Target: Segregation and condensation protein B, from Clostridia

Target sequence: MSVLFPINLEGALEALLFVSPEPLSLKKIAQTLELSVEEAKEIVLRLQEKLEQDQRGIMLHFSGEEVWLTTRPDFSVYIERLFKPPAQHLTQATLETLAIIAYKQPVTKTEIELIRGVKADSSIATLLEKGLIEEAGRKDAPGRPIIYRTTAKFLEFFGLKSLDELPPLNLENEAVNDGNNNFEE

Starting minibinder sequence: NLKRLEASMRIKFIRVMAYPDSEEELEELIEEAKALFKEYGRSEEEFERYREDLEDLYYLVAAKRAARRR

Backbone model:
């Protein structure tokens, strides 16, 4: 019958984002807080502004229709000092090999070398030693070359839940066939 | 040729995850990506989509590393 006190919806939203292990959609936020999607967006933007104005250690990131809390980059030196991120010990060459394996697995050494244009023996050995990749069998092809893939430790190393969290990258599917440029009317 | 642009961008996605606490590294990766797209004659609209992917991945990984600590 009666509403006695205003509900702190910004505080409720903050609590939801804090406990969530994954980005929340505006639709899910709206459903949970019993709001319209438009009202949920207003609360999201107000919380984002408040966190910025208060210069807090966390911030709200809003991308597409998804929302999550993250740390402000201003404090990266302290976070790095606390965790000592292991990826900083990989050379550029090793990161290049890892990127090929992460996106193209299952993949052979020869296939890696074709993409990089240089020998990959040393970088593969380093990645195997660190447990970031593994031998995943042999390709049914002449010579039966070893196939490589990333490991569960790769996911832990980068804080990923699954390989699906890597952005897809396929420029051939993004070749220009848009309507932005109306060459003829 | 597009294979080289694709390979370079894949490397940048991996690099951004390696330094999730460095705004300077994110900014450098964005400028490197912008220069690459210009070098290969790609539109700014196409670049902006991958700029957004880099930023989203950076902030996502930073958040997930904080959550994993718990």
């Amino acid at each position: 019958m009666s509403v006695l006190f205003p509900i702190n919806l910004e505080g409720a939203l903050e609590a939801l984002l804090f406990v969530s292990p994954e980005p929340l959609s505006l639709k899910k936020i709206a459903q949970t807080l019993e709001l319209s999607v438009e009202e949920a967006k207003e609360i999201v933007l107000r919380l984002q502004e408040k966190l910025e104005q208060d210069q807090r250690g966390i911030m709200l990131h809003f991308s597409g229709e998804e929302v999550w809390l993250t740390t402000r980059p201003d404090f990266s030196v302290y976070i790095e000092r606390l965790f000592k991120p292991p990826a900083q010990h990989l050379t550029q060459a090793t990161l290049e090999t890892l990127a090929i394996i992460a996106y193209k697995q299952p993949v052979t050494k020869t296939e890696i070398e074709l993409i990089r244009g240089v020998k990959a023996d040393s970088s593969i050995a380093t990645l195997l030693e660190k447990g970031l990749i593994e031998e995943a069998g042999r390709k049914d092809a002449p010579g039966r070359p070893i196939i490589y893939r990333t490991t569960a430790k790769f996911l832990e190393f980068f804080g990923l839940k699954s390989l699906d969290e890597l952005p897809p990258l396929n420029l051939e599917n993004e070749a220009v066939n848009d309507g932005n440029n109306n060459f003829e009317e | 040729n597009l294979k080289r642009l694709e390979a370079s961008m894949r490397i940048k996605f991996i690099r951004v995850m390696a330094y999730p606490d460095s705004e300077e590294e994110l900014e450098e990766l964005i400028e490197e990506a912008k220069a690459l797209f210009k070098e290969y004659g790609r539109s700014e609209e196409e670049f902006e989509r991958y700029r957004e992917d880099l930023e989203d991945l950076y902030y996502l990984v930073a958040a997930k590393r904080a959550a994993r600590r718990r």

All structures here were predicted, and every binding outcome was computed from them rather than measured.

## Round 1

With Y19N and L60F, the modelled interaction got weaker than in the starting design. Binder Tyr19, in the loop after helix 1, had no steady partner, while Leu60 in helix 3 lay against target Pro23 and Trp68. The variant could not be placed reliably on the target, leaving the cause unclear. The starting design remained the current lead.

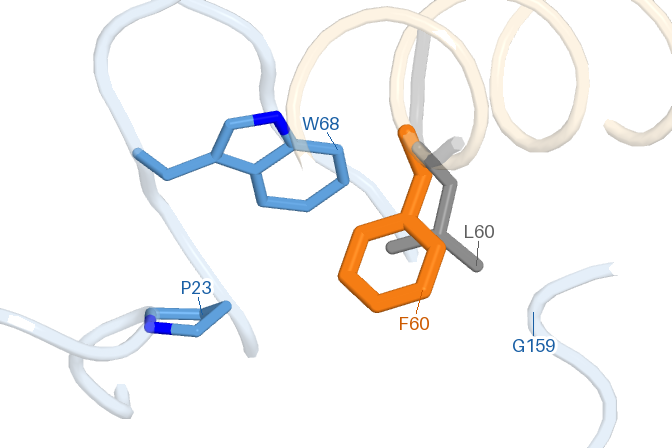
L60F near target Pro23, Trp68 and Gly159, with the old side chain in gray, the new one in orange and target residues in blue. The close-ups each come from a single predicted structure, whose polar contacts are dashed; a bond that most other predictions lack is treated as absent in the text.

## Round 2

R15Y in helix 1 and D21E in the following loop decreased predicted affinity. Binder Arg15 had only grazed target Gln92 and Leu95, and binder Asp21 had formed a backbone hydrogen bond with target Ser76. Without a dependable model of the new complex, neither edit could be singled out.

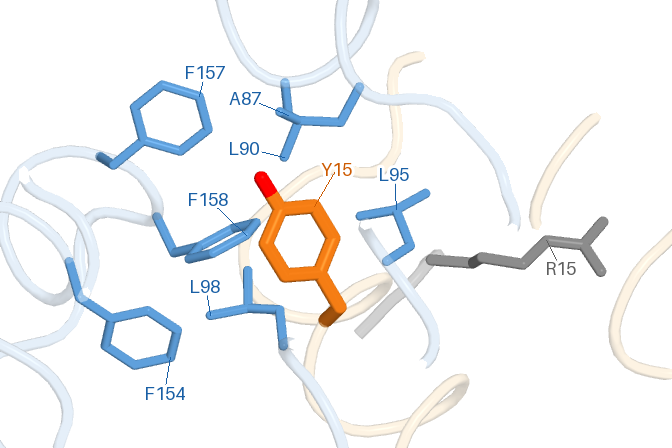
R15Y laid onto the earlier design's pose, near target Leu90, Leu95, Phe157 and Phe158.

## Round 3

The pair M9V and R49M was predicted to diminish binding. Binder Met9 in helix 1 had rested on target Leu169, and Arg49 in helix 3 had made a salt bridge with target Glu174. Valine has less reach and methionine has no charge, so either contact may have suffered, although the variant's position was uncertain.

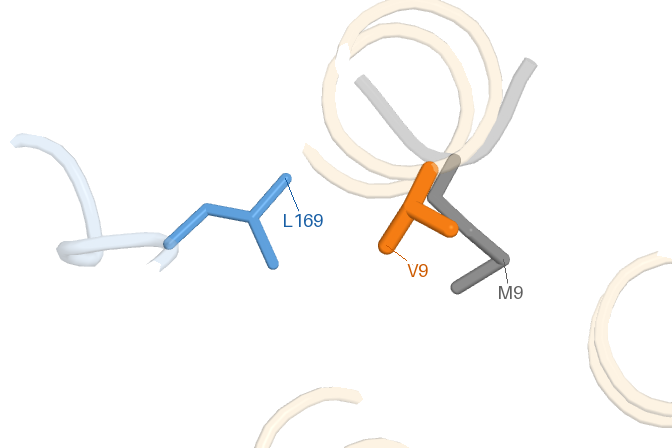
M9V beside target Leu169.

## Round 4

D53N and D56I, both in helix 3, made the modelled interaction much weaker. Binder Asp53 had touched target Pro167, while Asp56 had hydrogen-bonded to target His61 and Ser63. An isoleucine side chain cannot make such bonds, which offered one explanation, but no trustworthy pose emerged to support it.

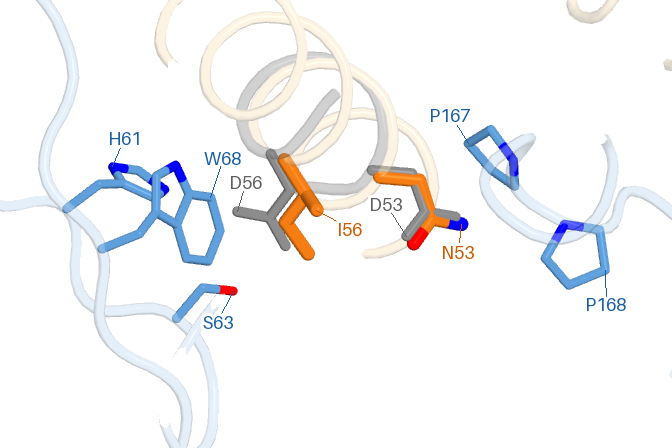
D56I and D53N overlaid on the earlier pose, with target His61, Ser63, Trp68 and Pro167.

## Round 5

After L2V and L5I at the start of helix 1, predicted affinity decreased sharply. Binder Leu5 had packed against target Leu171, which binder Leu2 only brushed. The variant had no well-defined placement. Both replacements are hydrophobic, but they branch next to the backbone and suit a helix less well than leucine, so they may have unsettled this end of the binder.

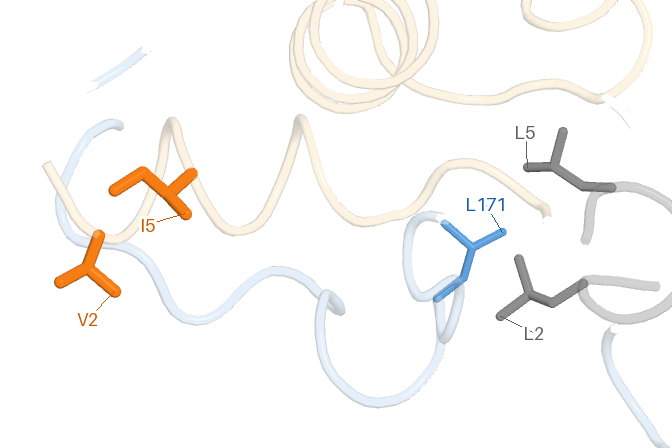
L2V and L5I superimposed on the earlier pose, next to target Leu171.

## Round 6

R10A and I11A, in the middle of helix 1, were predicted to boost binding greatly. Binder Arg10 had lain against target Tyr103 and Leu169, with its positive charge close to that of target Lys104. Ala10 kept both packing partners without the like-charge pairing. At binder position 11, alanine still touched target Glu96 but put less hydrophobic bulk beside that acid.

The binder shifted, and its Glu6 gained a salt bridge to target Lys104, its Ala7 reached target Ile100, and its Met9 met target Leu171. Binder Met17 and Tyr50 gave up some packing. Relief of repulsion and a closer fit were both plausible reasons, though the edits were not tested separately. This variant became the current lead.

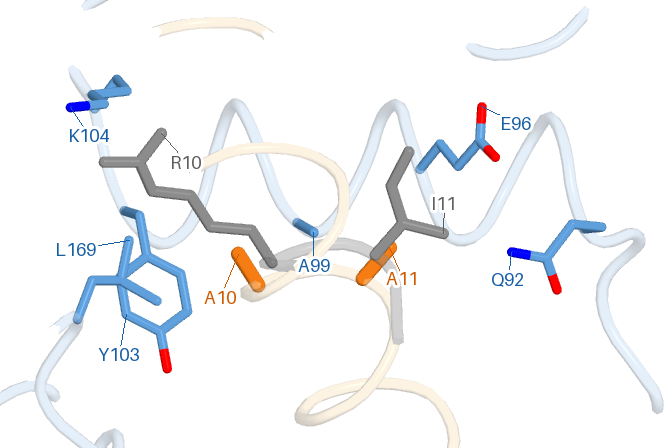
R10A and I11A among target Glu96, Ala99, Tyr103, Lys104 and Leu169.

## Round 7

Adding F13E and F37Y left the modelled interaction far weaker than in the current lead. Binder Phe13 in helix 1 had covered target Pro167 and Leu169, and Phe37 in helix 2 had contacted target Leu171. The new complex could not be modelled with confidence. A carboxylate probably suited this nonpolar loop segment poorly, and the added hydroxyl may also have mattered.

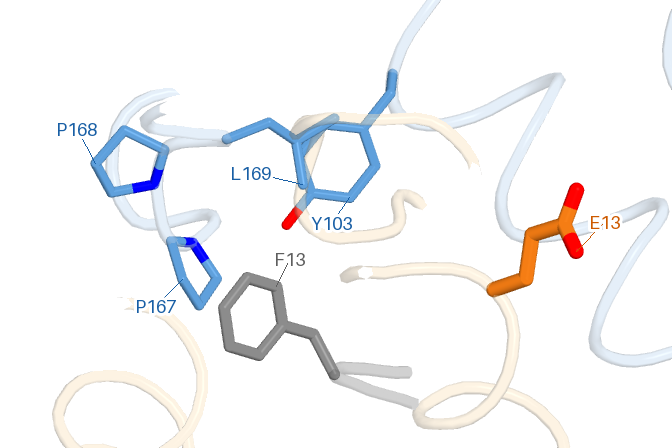
F13E placed on the earlier pose, with target Tyr103, Pro167, Pro168 and Leu169.

## Round 8

K3F with I14S brought a large decrease in predicted affinity. In helix 1, binder Lys3 had leaned on target Ile115, and Ile14 had occupied a hydrophobic patch formed by target Ala99, Phe154 and Phe158. Small, polar serine would be expected to fill that patch badly, but no reliable pose was available, and K3F could have shared the blame.

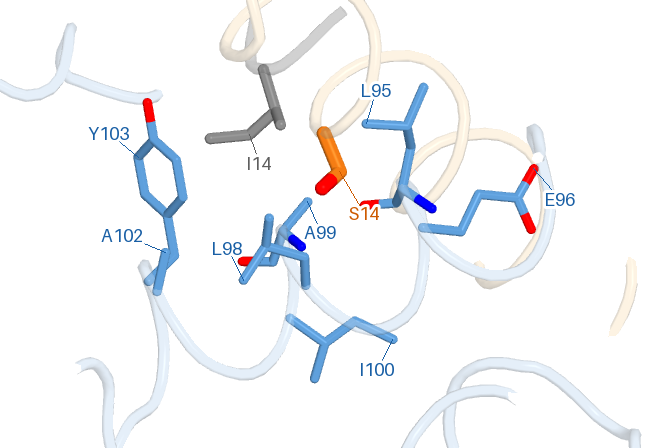
I14S laid onto the earlier pose, near target Leu95, Leu98, Ala99 and Ala102.

## Round 9

K3R and A11E were predicted to diminish binding severely. Binder Arg3 hardly reached target Ile115, and binder Glu11 sat against target Glu96, bringing two acidic residues together. The pose moved, with binder Met9 and Ala10 both leaving target Leu169 and Met9 also losing target Leu171. Repulsion at position 11 may have displaced the helix.

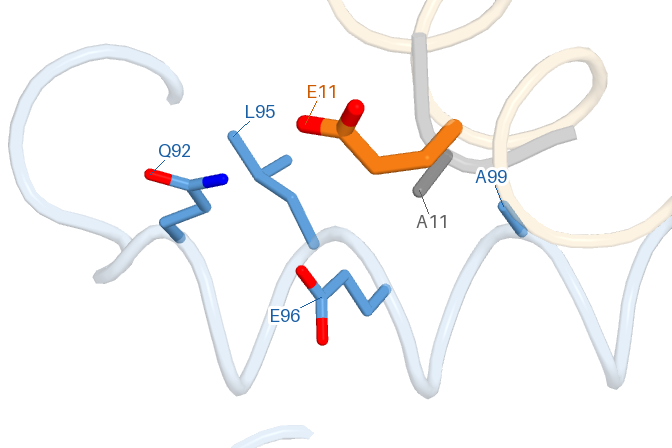
A11E facing target Gln92, Leu95, Glu96 and Ala99.

## Round 10

P20Y and A63W left predicted affinity about the same. Binder Pro20, in the first loop, had only skimmed target Ser76, whereas tyrosine packed against target Ser76, Ile79, Glu80 and Phe83. In helix 3, Trp63 traded alanine's packing and backbone hydrogen bond with target Thr70 for contacts with target Pro21, Glu22, Trp68 and Leu69. The added surface brought no clear benefit, and neither edit was kept.

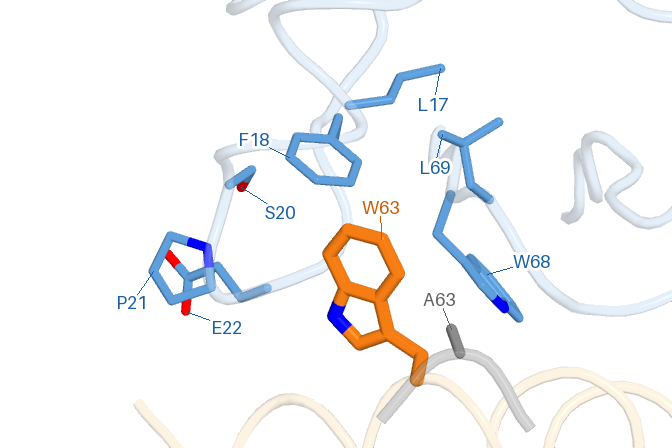
A63W alongside target Pro21, Glu22, Trp68 and Leu69.

## Round 11

When A10F and A18W were introduced in helix 1, the modelled interaction got weaker. Binder Phe10 retained target Tyr103 and Leu169 and added Ala99 and Lys104. Binder Trp18 extended beyond target Phe158 to Leu90, Leu95 and Phe157. However, binder Met9, Ile14 and Arg15 lost their packing against target Leu171, Phe158 and Leu95, respectively. The large rings may have made their contacts at the expense of existing ones.

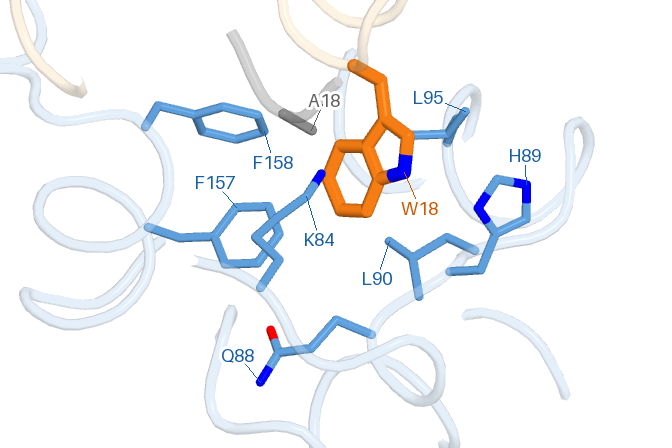
A18W surrounded by target Leu90, Leu95, Phe157 and Phe158.

## Round 12

With I14V and E23F, the modelled interaction was essentially unchanged. Binder Val14 held on to target Ala99 and Phe158 but no longer reached Phe154. In helix 2, Phe23 touched target Pro73 as glutamate had, without placing a negative charge near target Asp74. A small loss and a small gain may have cancelled, or neither mattered much. The current lead stayed.

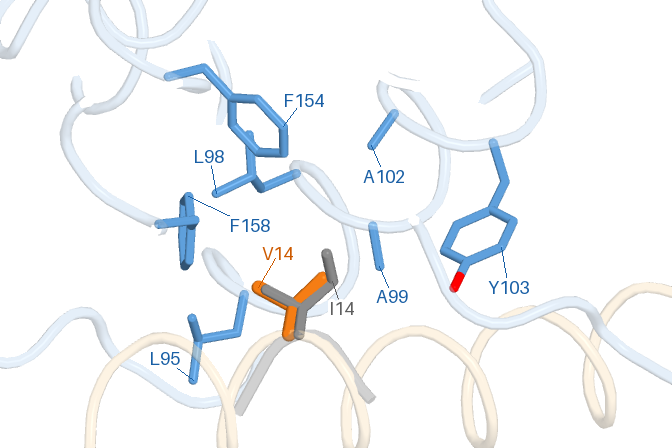
I14V with target Leu98, Ala99, Phe154 and Phe158.

## Round 13

K3E and I14L increased predicted affinity. Binder Glu3 kept the contact with target Ile115 and formed a salt bridge with target Lys104, while binder Glu6 lost its own bridge to that lysine. Binder Leu14 retained target Ala99, Phe154 and Phe158 and also reached Leu98, suggesting that leucine's shape fitted the patch more fully.

As the pose shifted, binder Ala11 met target Leu95 and binder Met17 regained target Leu160, although binder Asp56 lost its hydrogen bond to target His61. Either edit could have supplied the gain, and both were carried forward in the current lead.

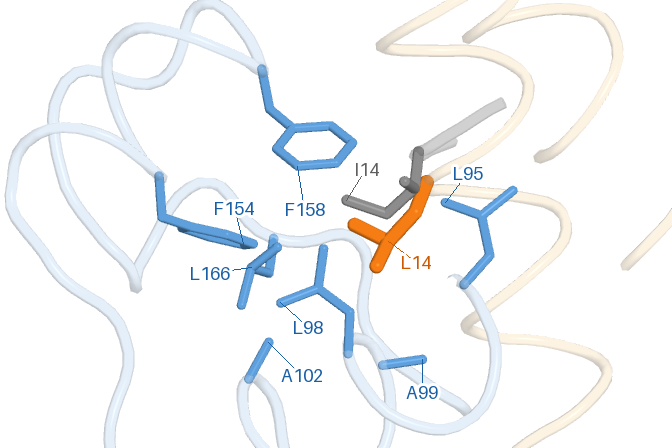
I14L amid target Leu95, Leu98, Ala99, Phe154 and Phe158.

## Round 14

Combining M17V and R70F made the modelled interaction much weaker. Binder Met17, late in helix 1, had spanned target Phe158 and Leu160, but valine reached only Phe158. At the binder's C-terminus, Phe70 settled against target Phe18, which arginine had scarcely touched. The pose also changed. Losing methionine's long, flexible side chain was a plausible cause, though its effect was not isolated.

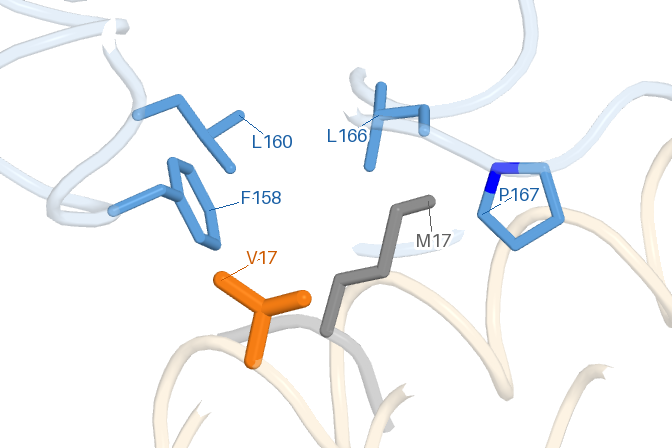
M17V near target Phe158, Leu160, Leu166 and Pro167.

## Round 15

F13I and R69V were predicted to diminish binding. Binder Ile13 kept target Pro167 but lost Leu169, both of which phenylalanine had covered. In helix 3, Val69 found target Phe83, where arginine had lacked a stable partner. Together with round 7, this suggested that position 13 benefited from a broad aromatic ring, although each round included a second edit.

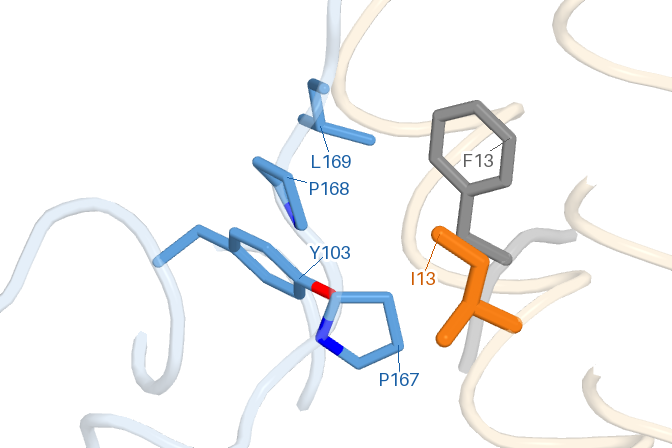
F13I beside target Tyr103, Pro167, Pro168 and Leu169.

## Round 16

After S8R and R68E, predicted affinity held roughly steady. Binder Arg8 in helix 1 lay against target Glu96, which serine had only grazed, but no salt bridge appeared. Binder position 68 in helix 3 had no consistent target contact with either charge, which probably explained its tolerance. Neither edit was retained.

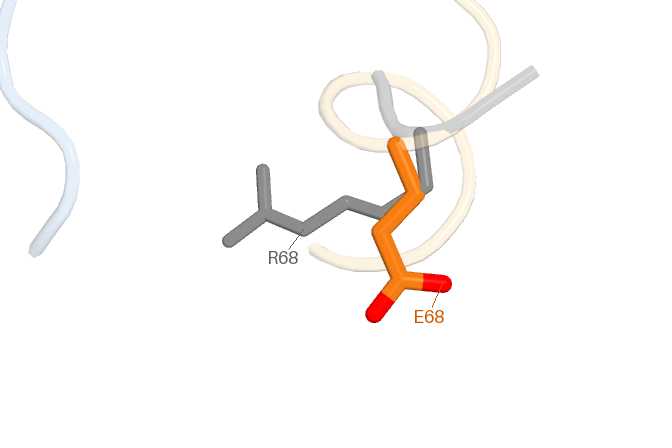
R68E with the old binder laid onto the new pose and no target residue close enough to draw.

## Round 17

With A10Q and R15Y in helix 1, the modelled interaction got stronger. Binder Gln10 packed against target Tyr103 and Leu169 as alanine had, and remained uncharged. Binder Tyr15 kept arginine's contact with target Leu95 and added a hydrogen bond to target His89. Elsewhere, binder Arg4 gained a hydrogen bond to the backbone of target Arg116, and binder Ser8 gained one to target Glu96, while binder Met9 lost target Leu171.

R15Y had been part of a losing pair in round 2, so its value may have depended on the accompanying edit or the surrounding sequence. Here both edits were kept.

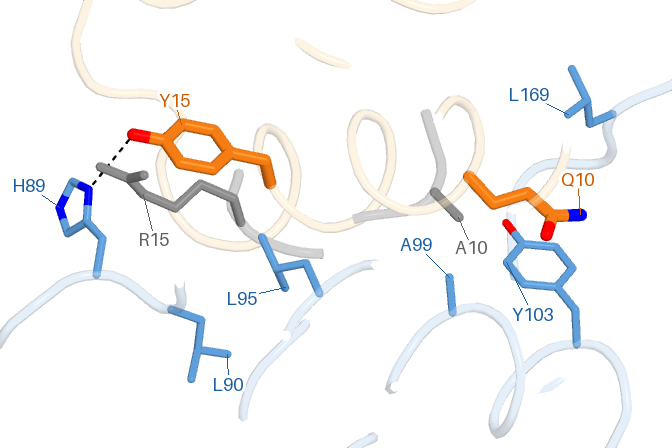
A10Q and R15Y with target His89, Leu95, Tyr103 and Leu169.

## The final design and what the predictions favored

The round 17 variant was the best overall, with far higher predicted affinity than the start and a confidently modelled interface. It differed from the starting design by K3E, R10Q, I11A, I14L and R15Y.

Final sequence: NLERLEASMQAKFLYVMAYPDSEEELEELIEEAKALFKEYGRSEEEFERYREDLEDLYYLVAAKRAARRR

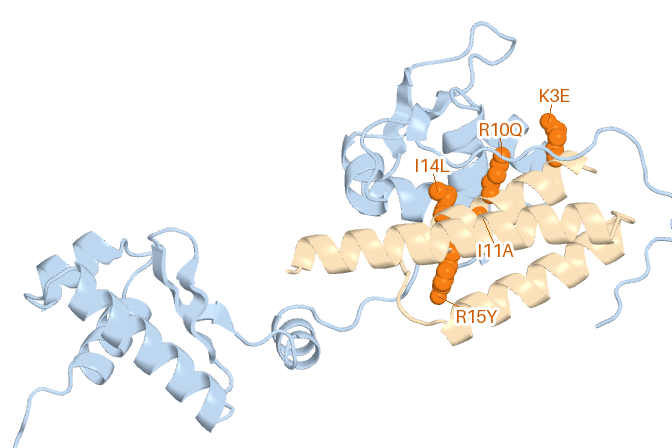
The whole final complex, with the target in pale blue, the binder in pale orange and side chains that differ from the start as orange spheres.

The predictions favored an interface carried mainly by binder helix 1, though paired edits made each residue preference an inference. Binder Leu14, Met17 and Ala18 covered the hydrophobic surface around target Leu98, Ala99, Phe157 and Phe158. Binder Leu5, Met9 and Phe13, supported by Phe37, Tyr50 and Leu57, met the target loop bearing Pro167, Leu169 and Leu171. Around this core, the favored binder had an acid at position 3 for target Lys104, a neutral alanine or glutamine at 10, a small residue at 11, and a tyrosine at 15 within reach of target His89.

The predictions argued against like charges beside target Lys104 or Glu96, polar residues at binder positions 13 and 14, shorter branched side chains at 9, 13 and 17, and large rings at 10 and 18 together. They favored preserving the hydrophobic fit of helix 1 and matching the charges at its edges over adding bulk elsewhere.